Mutations in a minibinder against a Streptomyces DUF3499 protein

The starting design is a 78-residue minibinder that lays four strands, their loops and a helix against its target, a DUF3499 domain-containing protein from Streptomyces.

Target sequence: MDRQQILDSRDWEPGICFRHPCKGEVSTAHVETIRPPAGGIQDIRACEECVLAMEEERAAARLRLAEGADRAPHGGS

Starting design: GKAEIEELEVVPYPSKNPNRRNYIVRLRIGGFTLYLFVELSSSKLDLYFIDKLPYAVIKYEEIDVEEIKRLVKRKLSQ

A model of the two together, with the target as the first chain:
């Protein structure tokens, strides 16, 4: 995984990291847009460390899903 | 069967809407750590998953959303 490519692909702005709000205002990137049916768009942002950690977690999840598909119950025995 | 909720932490998160309070919920469930976004208005608590790919490891039907909502409300009333 190329850390520089992950970081360079994002727009960084001051904000509050959703996983470490105690850090206060730091450089953050957009993670998720929450669009409630009643309106009111909410922007979820993460700091550099969390962006990198989330990409690692996503890669691990993809691997586990692939392993789970190989061991699907249809395989029987 | 529902995955066991092992830990639940609620932390305030900025809101651009002054009529709403936002929270991040860090949840330990079934051996995983998940993050949820919670929006609280005067009478309604809405819950949203952040970054859905990790949730593909745990089936949504194994997550007891009603219990999570109850625990969040309890924490916020303390």
């Amino acid at each position: 995984m190329d850390r520089q490519q992950i970081l360079d692909s994002r727009d960084w702005e001051p904000g509050i990291c959703f996983r470490h709000p105690c850090k206060g205002e730091v450089s953050t990137a957009h993670v998720e847009t929450i669009r409630p049916p009643a309106g009111g768009i909410q922007d979820i942002r993460a700091c550099e460390e969390c962006v990198l950690a989330m990409e690692e977690e996503r890669a691990a999840a993809r691997l586990r899903l692939a392993e789970g598909a190989d061991r699907a119950p249809h395989g029987g025995s | 069967g529902k995955a066991e909720i092992e830990e639940l932490e609620v932390v305030p998160y900025p809101s651009k809407n002054p009529n709403r309070r936002n929270y991040i919920v860090r949840l330990r469930i079934g051996g995983f750590t998940l993050y949820l976004f919670v929006e609280l208005s005067s009478s309604k608590l809405d819950l949203y998953f952040i970054d859905k790919l990790p949730y593909a490891v745990i089936k949504y039907e194994e997550i007891d959303v009603e219990e999570i909502k109850r625990l969040v409300k309890r924490k916020l009333s303390q």

All structures and binding effects described here are computed predictions, not experimental observations.

The binder's Tyr13, Ile24, Tyr35 and Ile50 surround target Phe18, while its Phe37 and Tyr48 cover a patch that includes target Ile34, Pro36 and Ile44. Binder Asp51 pairs with target Arg58, and the binder's helix rests on the target's helical stretch from Arg58 to Leu65. Each trial mutates the parent sequence, meaning the best binder design so far.

Trial 1. Glutamate in place of Asp51 leaves predicted binding about the same. The longer side chain still touches target Met54 but moves its salt bridge from target Arg58 to Arg19. It also loses a backbone hydrogen bond to target Glu32 and nears the like charge of target Glu57. Gains and losses may cancel, and Asp51 stays.

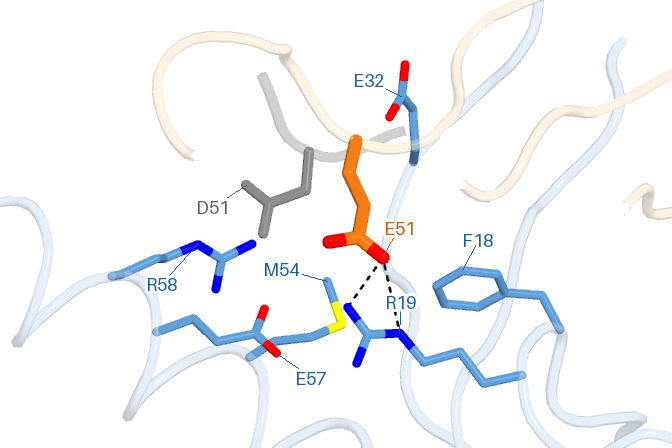
Glutamate in place of Asp51, with the old side chain gray, the new one orange, and target residues including Arg19, Glu32 and Arg58 blue. The close-ups each come from a single predicted structure, whose polar contacts are dashed; the text counts only contacts that most of the models share.

Trial 2. Tyrosine in place of Ile24, with methionine in place of Phe37, is predicted to destabilize the complex. Tyr24 still meets target Phe18, but Met37 misses target Ile44, and binder Tyr13 loses two hydrogen bonds to the target backbone. Poorer hydrophobic coverage may contribute, though neither mutation can be blamed alone. Both are dropped.

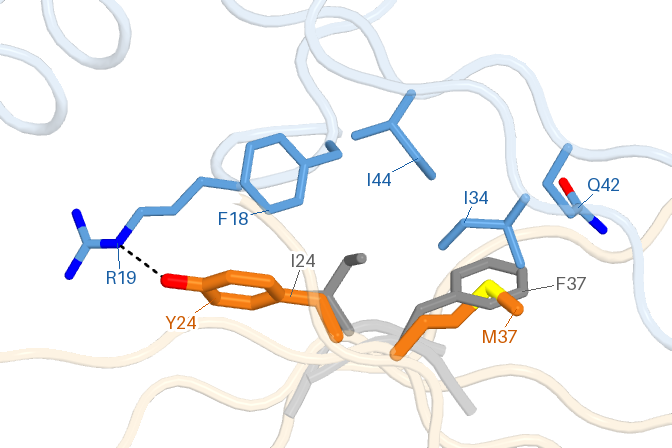
Tyrosine in place of Ile24 and methionine in place of Phe37, with target Phe18, Ile34 and Ile44.

Trial 3. With aspartate in place of Tyr35, predicted binding is essentially unchanged. A salt bridge to target Arg19 replaces the ring's packing against it, perhaps an even exchange, and contact with target Phe18 persists. Tyr35 is retained.

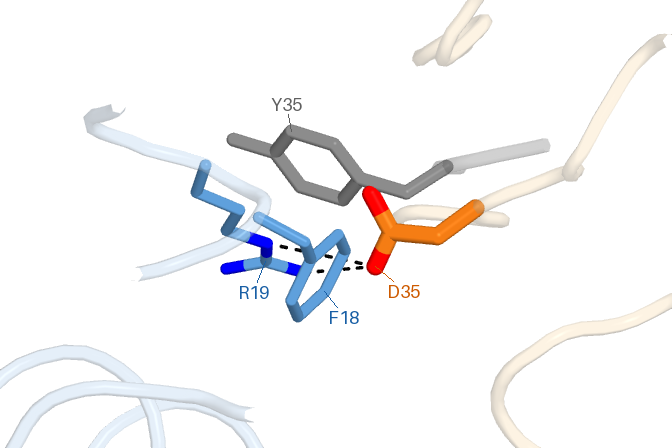
Aspartate in place of Tyr35, beside target Phe18 and Arg19.

Trial 4. Valine in place of Leu53 makes little difference to predicted binding and is not kept. The shorter side chain touches target Arg58 but no longer Arg62, suggesting that the second contact is dispensable.

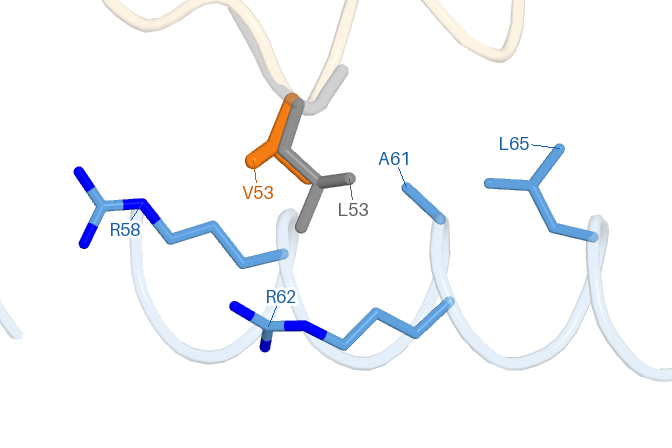
Valine in place of Leu53, near target Arg58 and Arg62.

Trial 5. Tyrosine in place of Ala56 is predicted to be about neutral. Alanine touches target Leu65, whereas the ring finds no lasting partner, and binder Leu53 leaves target Arg58 and Arg62. These helix contacts appear to count for little. The parent sequence stands.

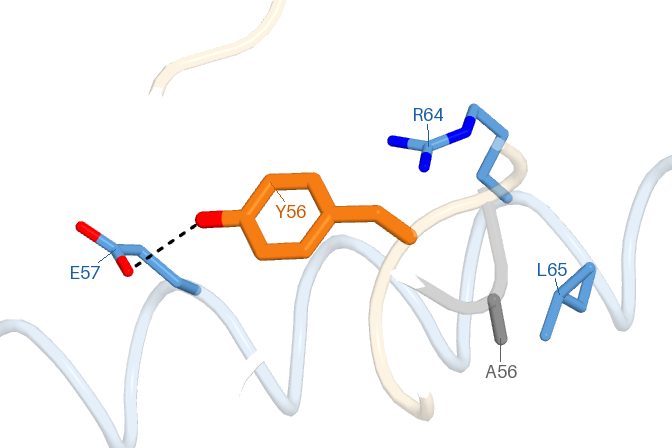
Tyrosine in place of Ala56, with target Glu57, Arg64 and Leu65.

Trial 6. With isoleucine in place of Pro14, predicted binding holds level. Binder positions 13 and 14 both release target Ile16, while Gly30 and Phe32 gain possibly offsetting contacts with target Arg64 and Ala61. Pro14 stays.

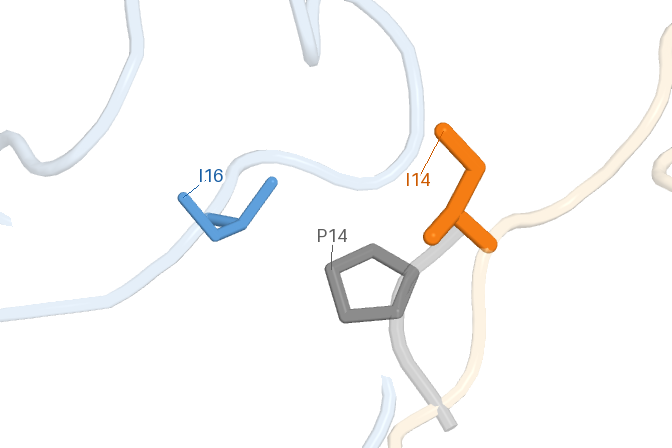
Isoleucine in place of Pro14, with target Ile16.

Trial 7. Threonine in place of Ile24 makes predicted binding stronger. Isoleucine only packs against target Phe18. Threonine, also branched but bearing a hydroxyl, keeps that contact, hydrogen-bonds to the Phe18 backbone, and bonds to target Arg19 through both its side chain and its backbone. Binder Glu9 and Val11 now engage that arginine too, by a salt bridge and by packing. This network seems to outweigh the hydrogen bonds that binder Tyr13 loses, and Thr24 enters the parent sequence.

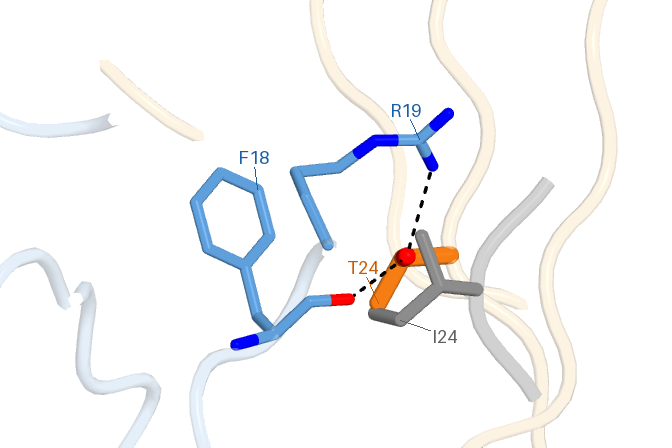
Threonine in place of Ile24, beside target Phe18 and Arg19.

Trial 8. Lysine in place of Glu9 and aspartate in place of Val57 together give weaker predicted binding and are discarded. The salt bridge to target Arg19 disappears, as do the bonds from binder Thr24 to that arginine. Asp57 abandons valine's nonpolar contacts with target Ala61 and Leu65. Either mutation could be responsible.

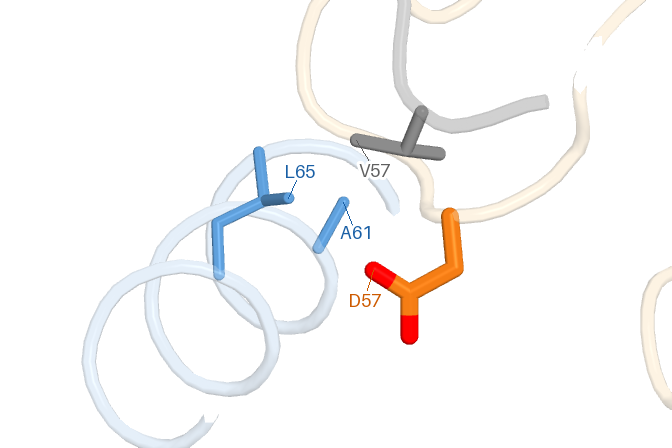
Aspartate in place of Val57, with target Ala61 and Leu65.

Trial 9. Tryptophan in place of Tyr35 is predicted to destabilize the complex. It still touches target Phe18 and Arg19 but not Met54, and binder Glu9, Val11 and Thr24 each lose a contact with the arginine. The larger ring may disturb that network, and Tyr35 remains.

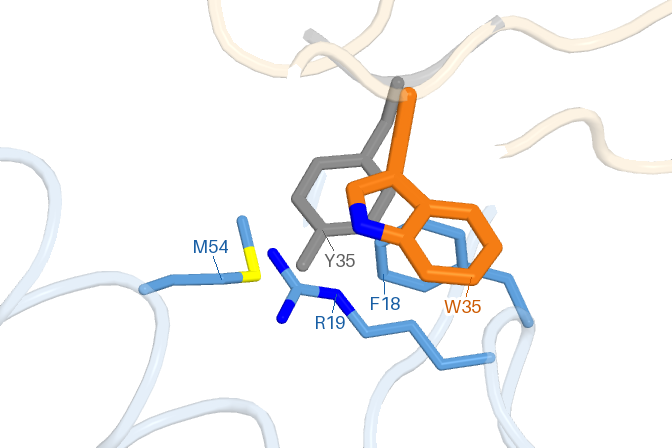
Tryptophan in place of Tyr35, among target Phe18, Arg19 and Met54.

Trial 10. With tyrosine in place of Val11, predicted binding is much weaker. Valine sits against target Arg19 and Pro21, whereas tyrosine only grazes the arginine, which loses its bonds to binder Glu9 and Thr24. The site appears to need a compact side chain, and Val11 is kept.

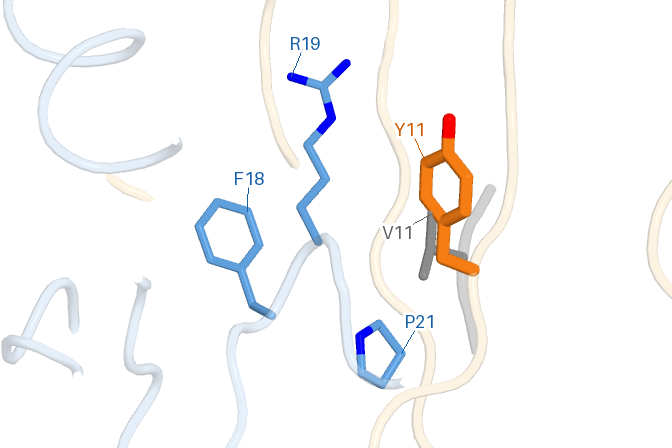
Tyrosine in place of Val11, with target Phe18, Arg19 and Pro21.

Trial 11. Glutamate in place of Arg26, with isoleucine in place of Leu53, makes predicted binding weaker. Glu26 turns a like-charge approach to target Arg19 into a salt bridge, yet binder Glu9, Val11 and Thr24 each lose a contact with that arginine. Ile53 also falls short of target Arg62. The new bridge may compete with the existing network, but its effect is not isolated. Neither mutation is kept.

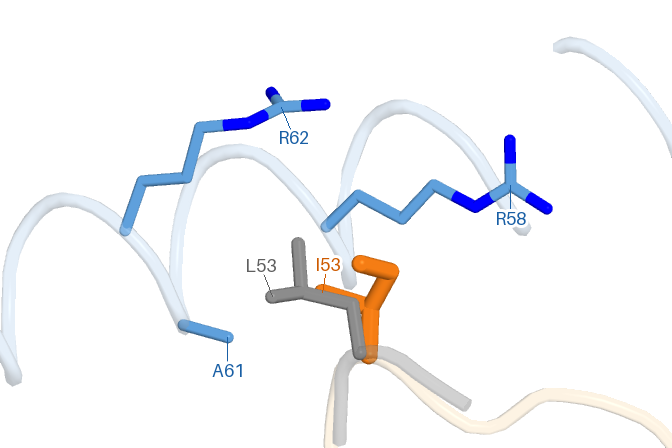
Isoleucine in place of Leu53, near target Arg58, Ala61 and Arg62.

Trial 12. Glutamate in place of Leu53, with serine in place of Pro54, is predicted to stabilize the complex. Glu53 forms salt bridges with target Arg58 and Arg62, where leucine only packs, while position 54 has no consistent target contact before or after. Binder Arg26 leaves target Arg19 and replaces binder Arg28 as the partner of target Glu57, which also gains a hydrogen bond from binder Tyr35. The credit cannot be divided, and both mutations are carried forward.

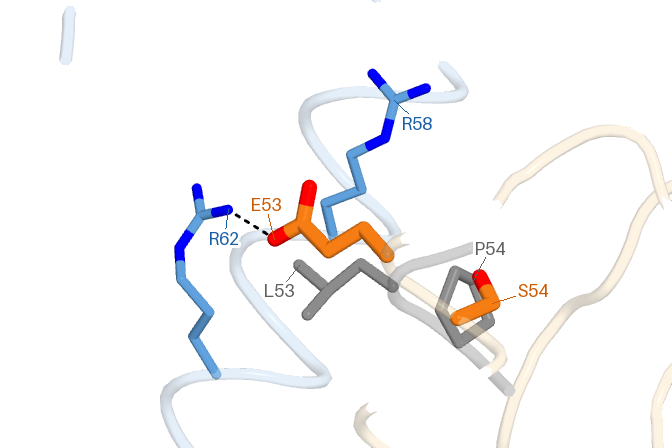
Glutamate in place of Leu53 and serine in place of Pro54, with target Arg58 and Arg62.

Trial 13. Methionine in place of Leu45 has no appreciable effect on predicted binding and is not adopted. Neither side chain holds a contact with the target, which probably explains the tolerance.

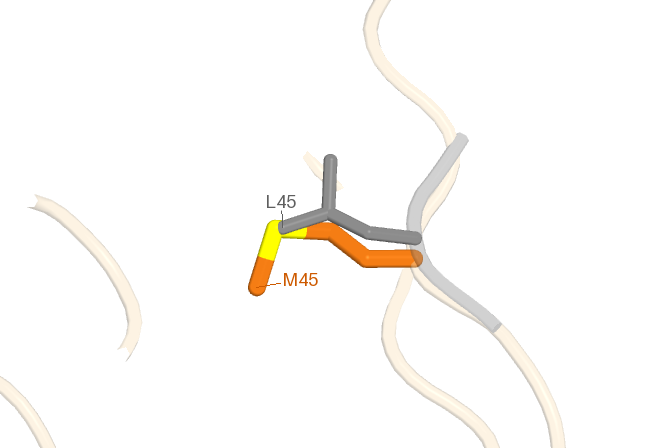
Methionine in place of Leu45, with no target residue near enough to draw.

Trial 14. Glutamate in place of Thr24 is predicted to destabilize the complex greatly. Packing on target Phe18 survives, but the position's hydrogen bonds vanish, and binder Glu9 and Val11 release target Arg19. Although opposite in charge to the arginine, glutamate is probably too long, and it lacks threonine's hydroxyl donor. Thr24 stays.

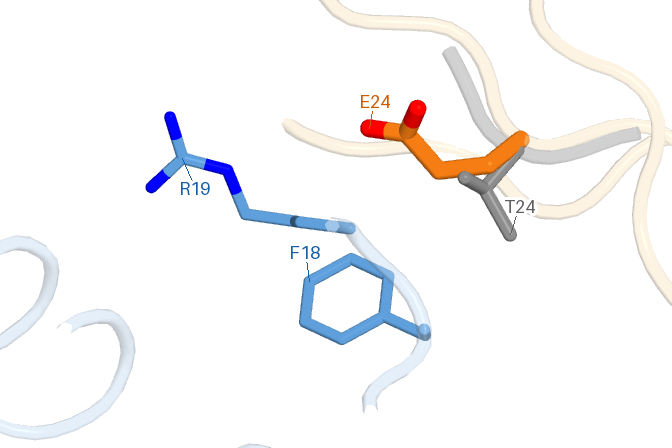
Glutamate in place of Thr24, beside target Phe18 and Arg19.

Trial 15. With proline in place of Tyr48, predicted binding is far weaker. Tyrosine spans target Ile34, Pro36 and Pro37, while proline reaches only the first. The binder shifts on the target and loses contacts with target Arg19. Proline lacks a backbone NH and may distort the strand as well as covering less surface. The mutation is dropped.

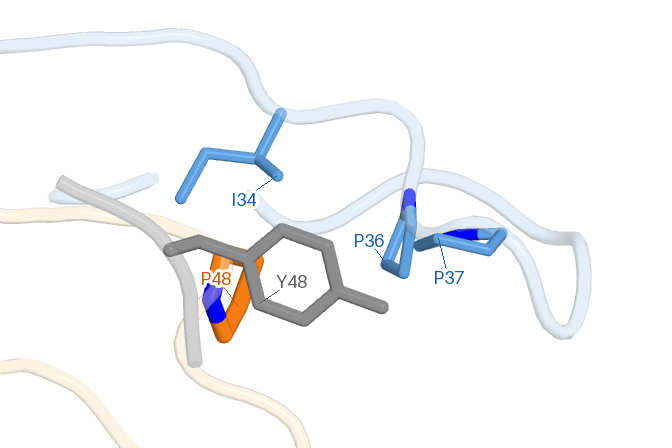
Proline in place of Tyr48, with target Ile34, Pro36 and Pro37.

Trial 16. Glycine in place of Glu53 leaves predicted binding much as it is. Both salt bridges, to target Arg58 and Arg62, are gone, which suggests that they alone do not account for the gain in trial 12. The parent sequence keeps Glu53.

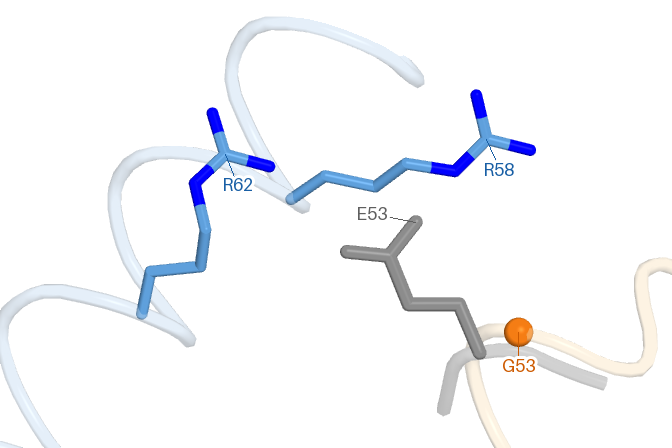
Glycine in place of Glu53, near target Arg58 and Arg62.

Trial 17. Valine in place of Arg20 gives stronger predicted binding. Arginine only brushes target Ala38, whereas valine settles against it. Binder Asn17 and Glu39 gain hydrogen bonds to that alanine's backbone, and binder Phe37 reaches target Pro36. A short nonpolar side chain may let this target loop approach more closely. Val20 joins the parent sequence.

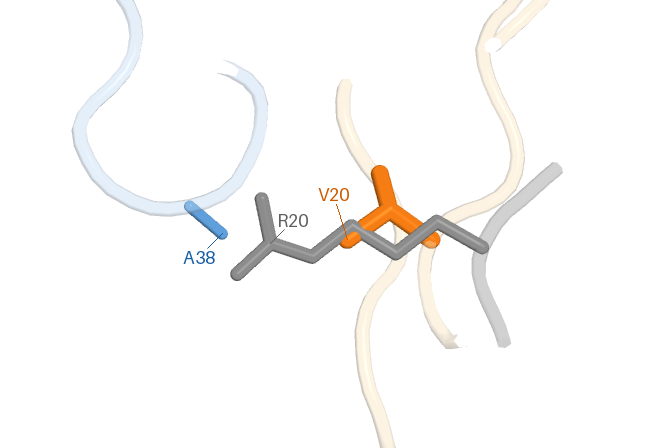
Valine in place of Arg20, beside target Ala38.

Trial 18. Asparagine in place of Asp51, with glutamate in place of Lys52, yields about the same predicted binding. Asn51 keeps the backbone bond to target Glu32 but loses target Met54 and Arg58. Glu52 gives up lysine's salt bridge and backbone bond to target Glu32. The contacts do not explain why these losses cost so little. Neither mutation is adopted.

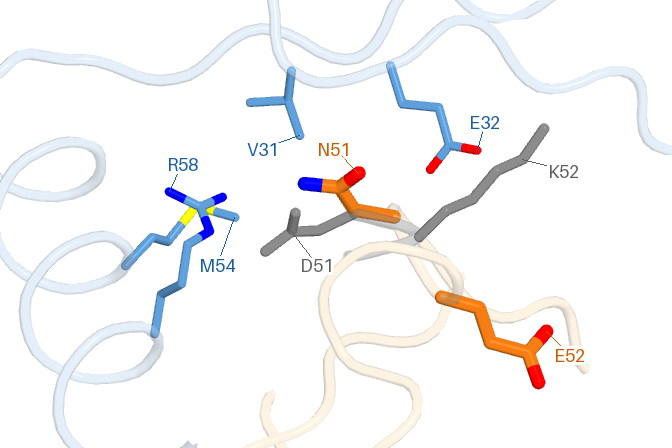
Asparagine in place of Asp51 and glutamate in place of Lys52, with target Glu32, Met54 and Arg58.

The best design carries Val20, Thr24, Glu53 and Ser54. Its predicted binding is far stronger than the starting design's, and its interface is modelled with confidence.

Final design: GKAEIEELEVVPYPSKNPNVRNYTVRLRIGGFTLYLFVELSSSKLDLYFIDKESYAVIKYEEIDVEEIKRLVKRKLSQ

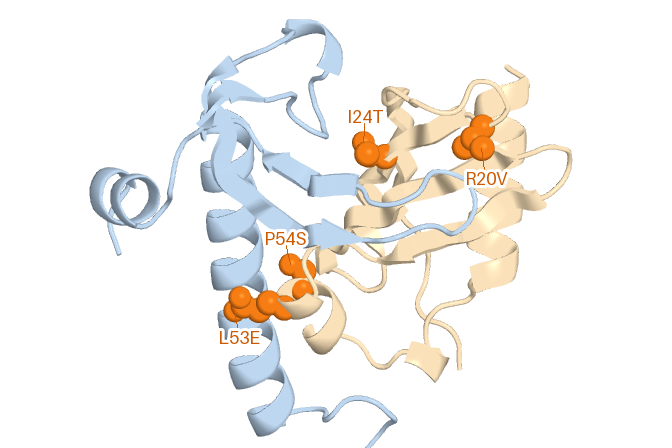
The final complex, with the target pale blue, the binder pale orange, and side chains that differ from the start as orange spheres.

The predictions chiefly favor a close fit around target Phe18 and Arg19. On the binder, that means a small hydroxyl-bearing residue at position 24, a compact nonpolar one at 11 and probably an acid at 9, with Tyr13, Tyr35 and Ile50 against the phenylalanine. Once Thr24 is present, every trial with weaker predicted binding loses part of the network around the arginine.

At the target loop from Pro36 to Ala38, the predictions favor a short nonpolar residue at binder position 20, with the rings of binder Tyr48 and probably Phe37 retained nearby. Binder positions 14, 45, 51 to 53 and 56 are more forgiving. The changes to avoid are larger rings at 11 or 35, glutamate at 24 and proline at 48. None of the new acidic side chains placed near target Arg19 yields stronger predicted binding, so size and hydrogen-bond geometry appear to matter more there than added charge.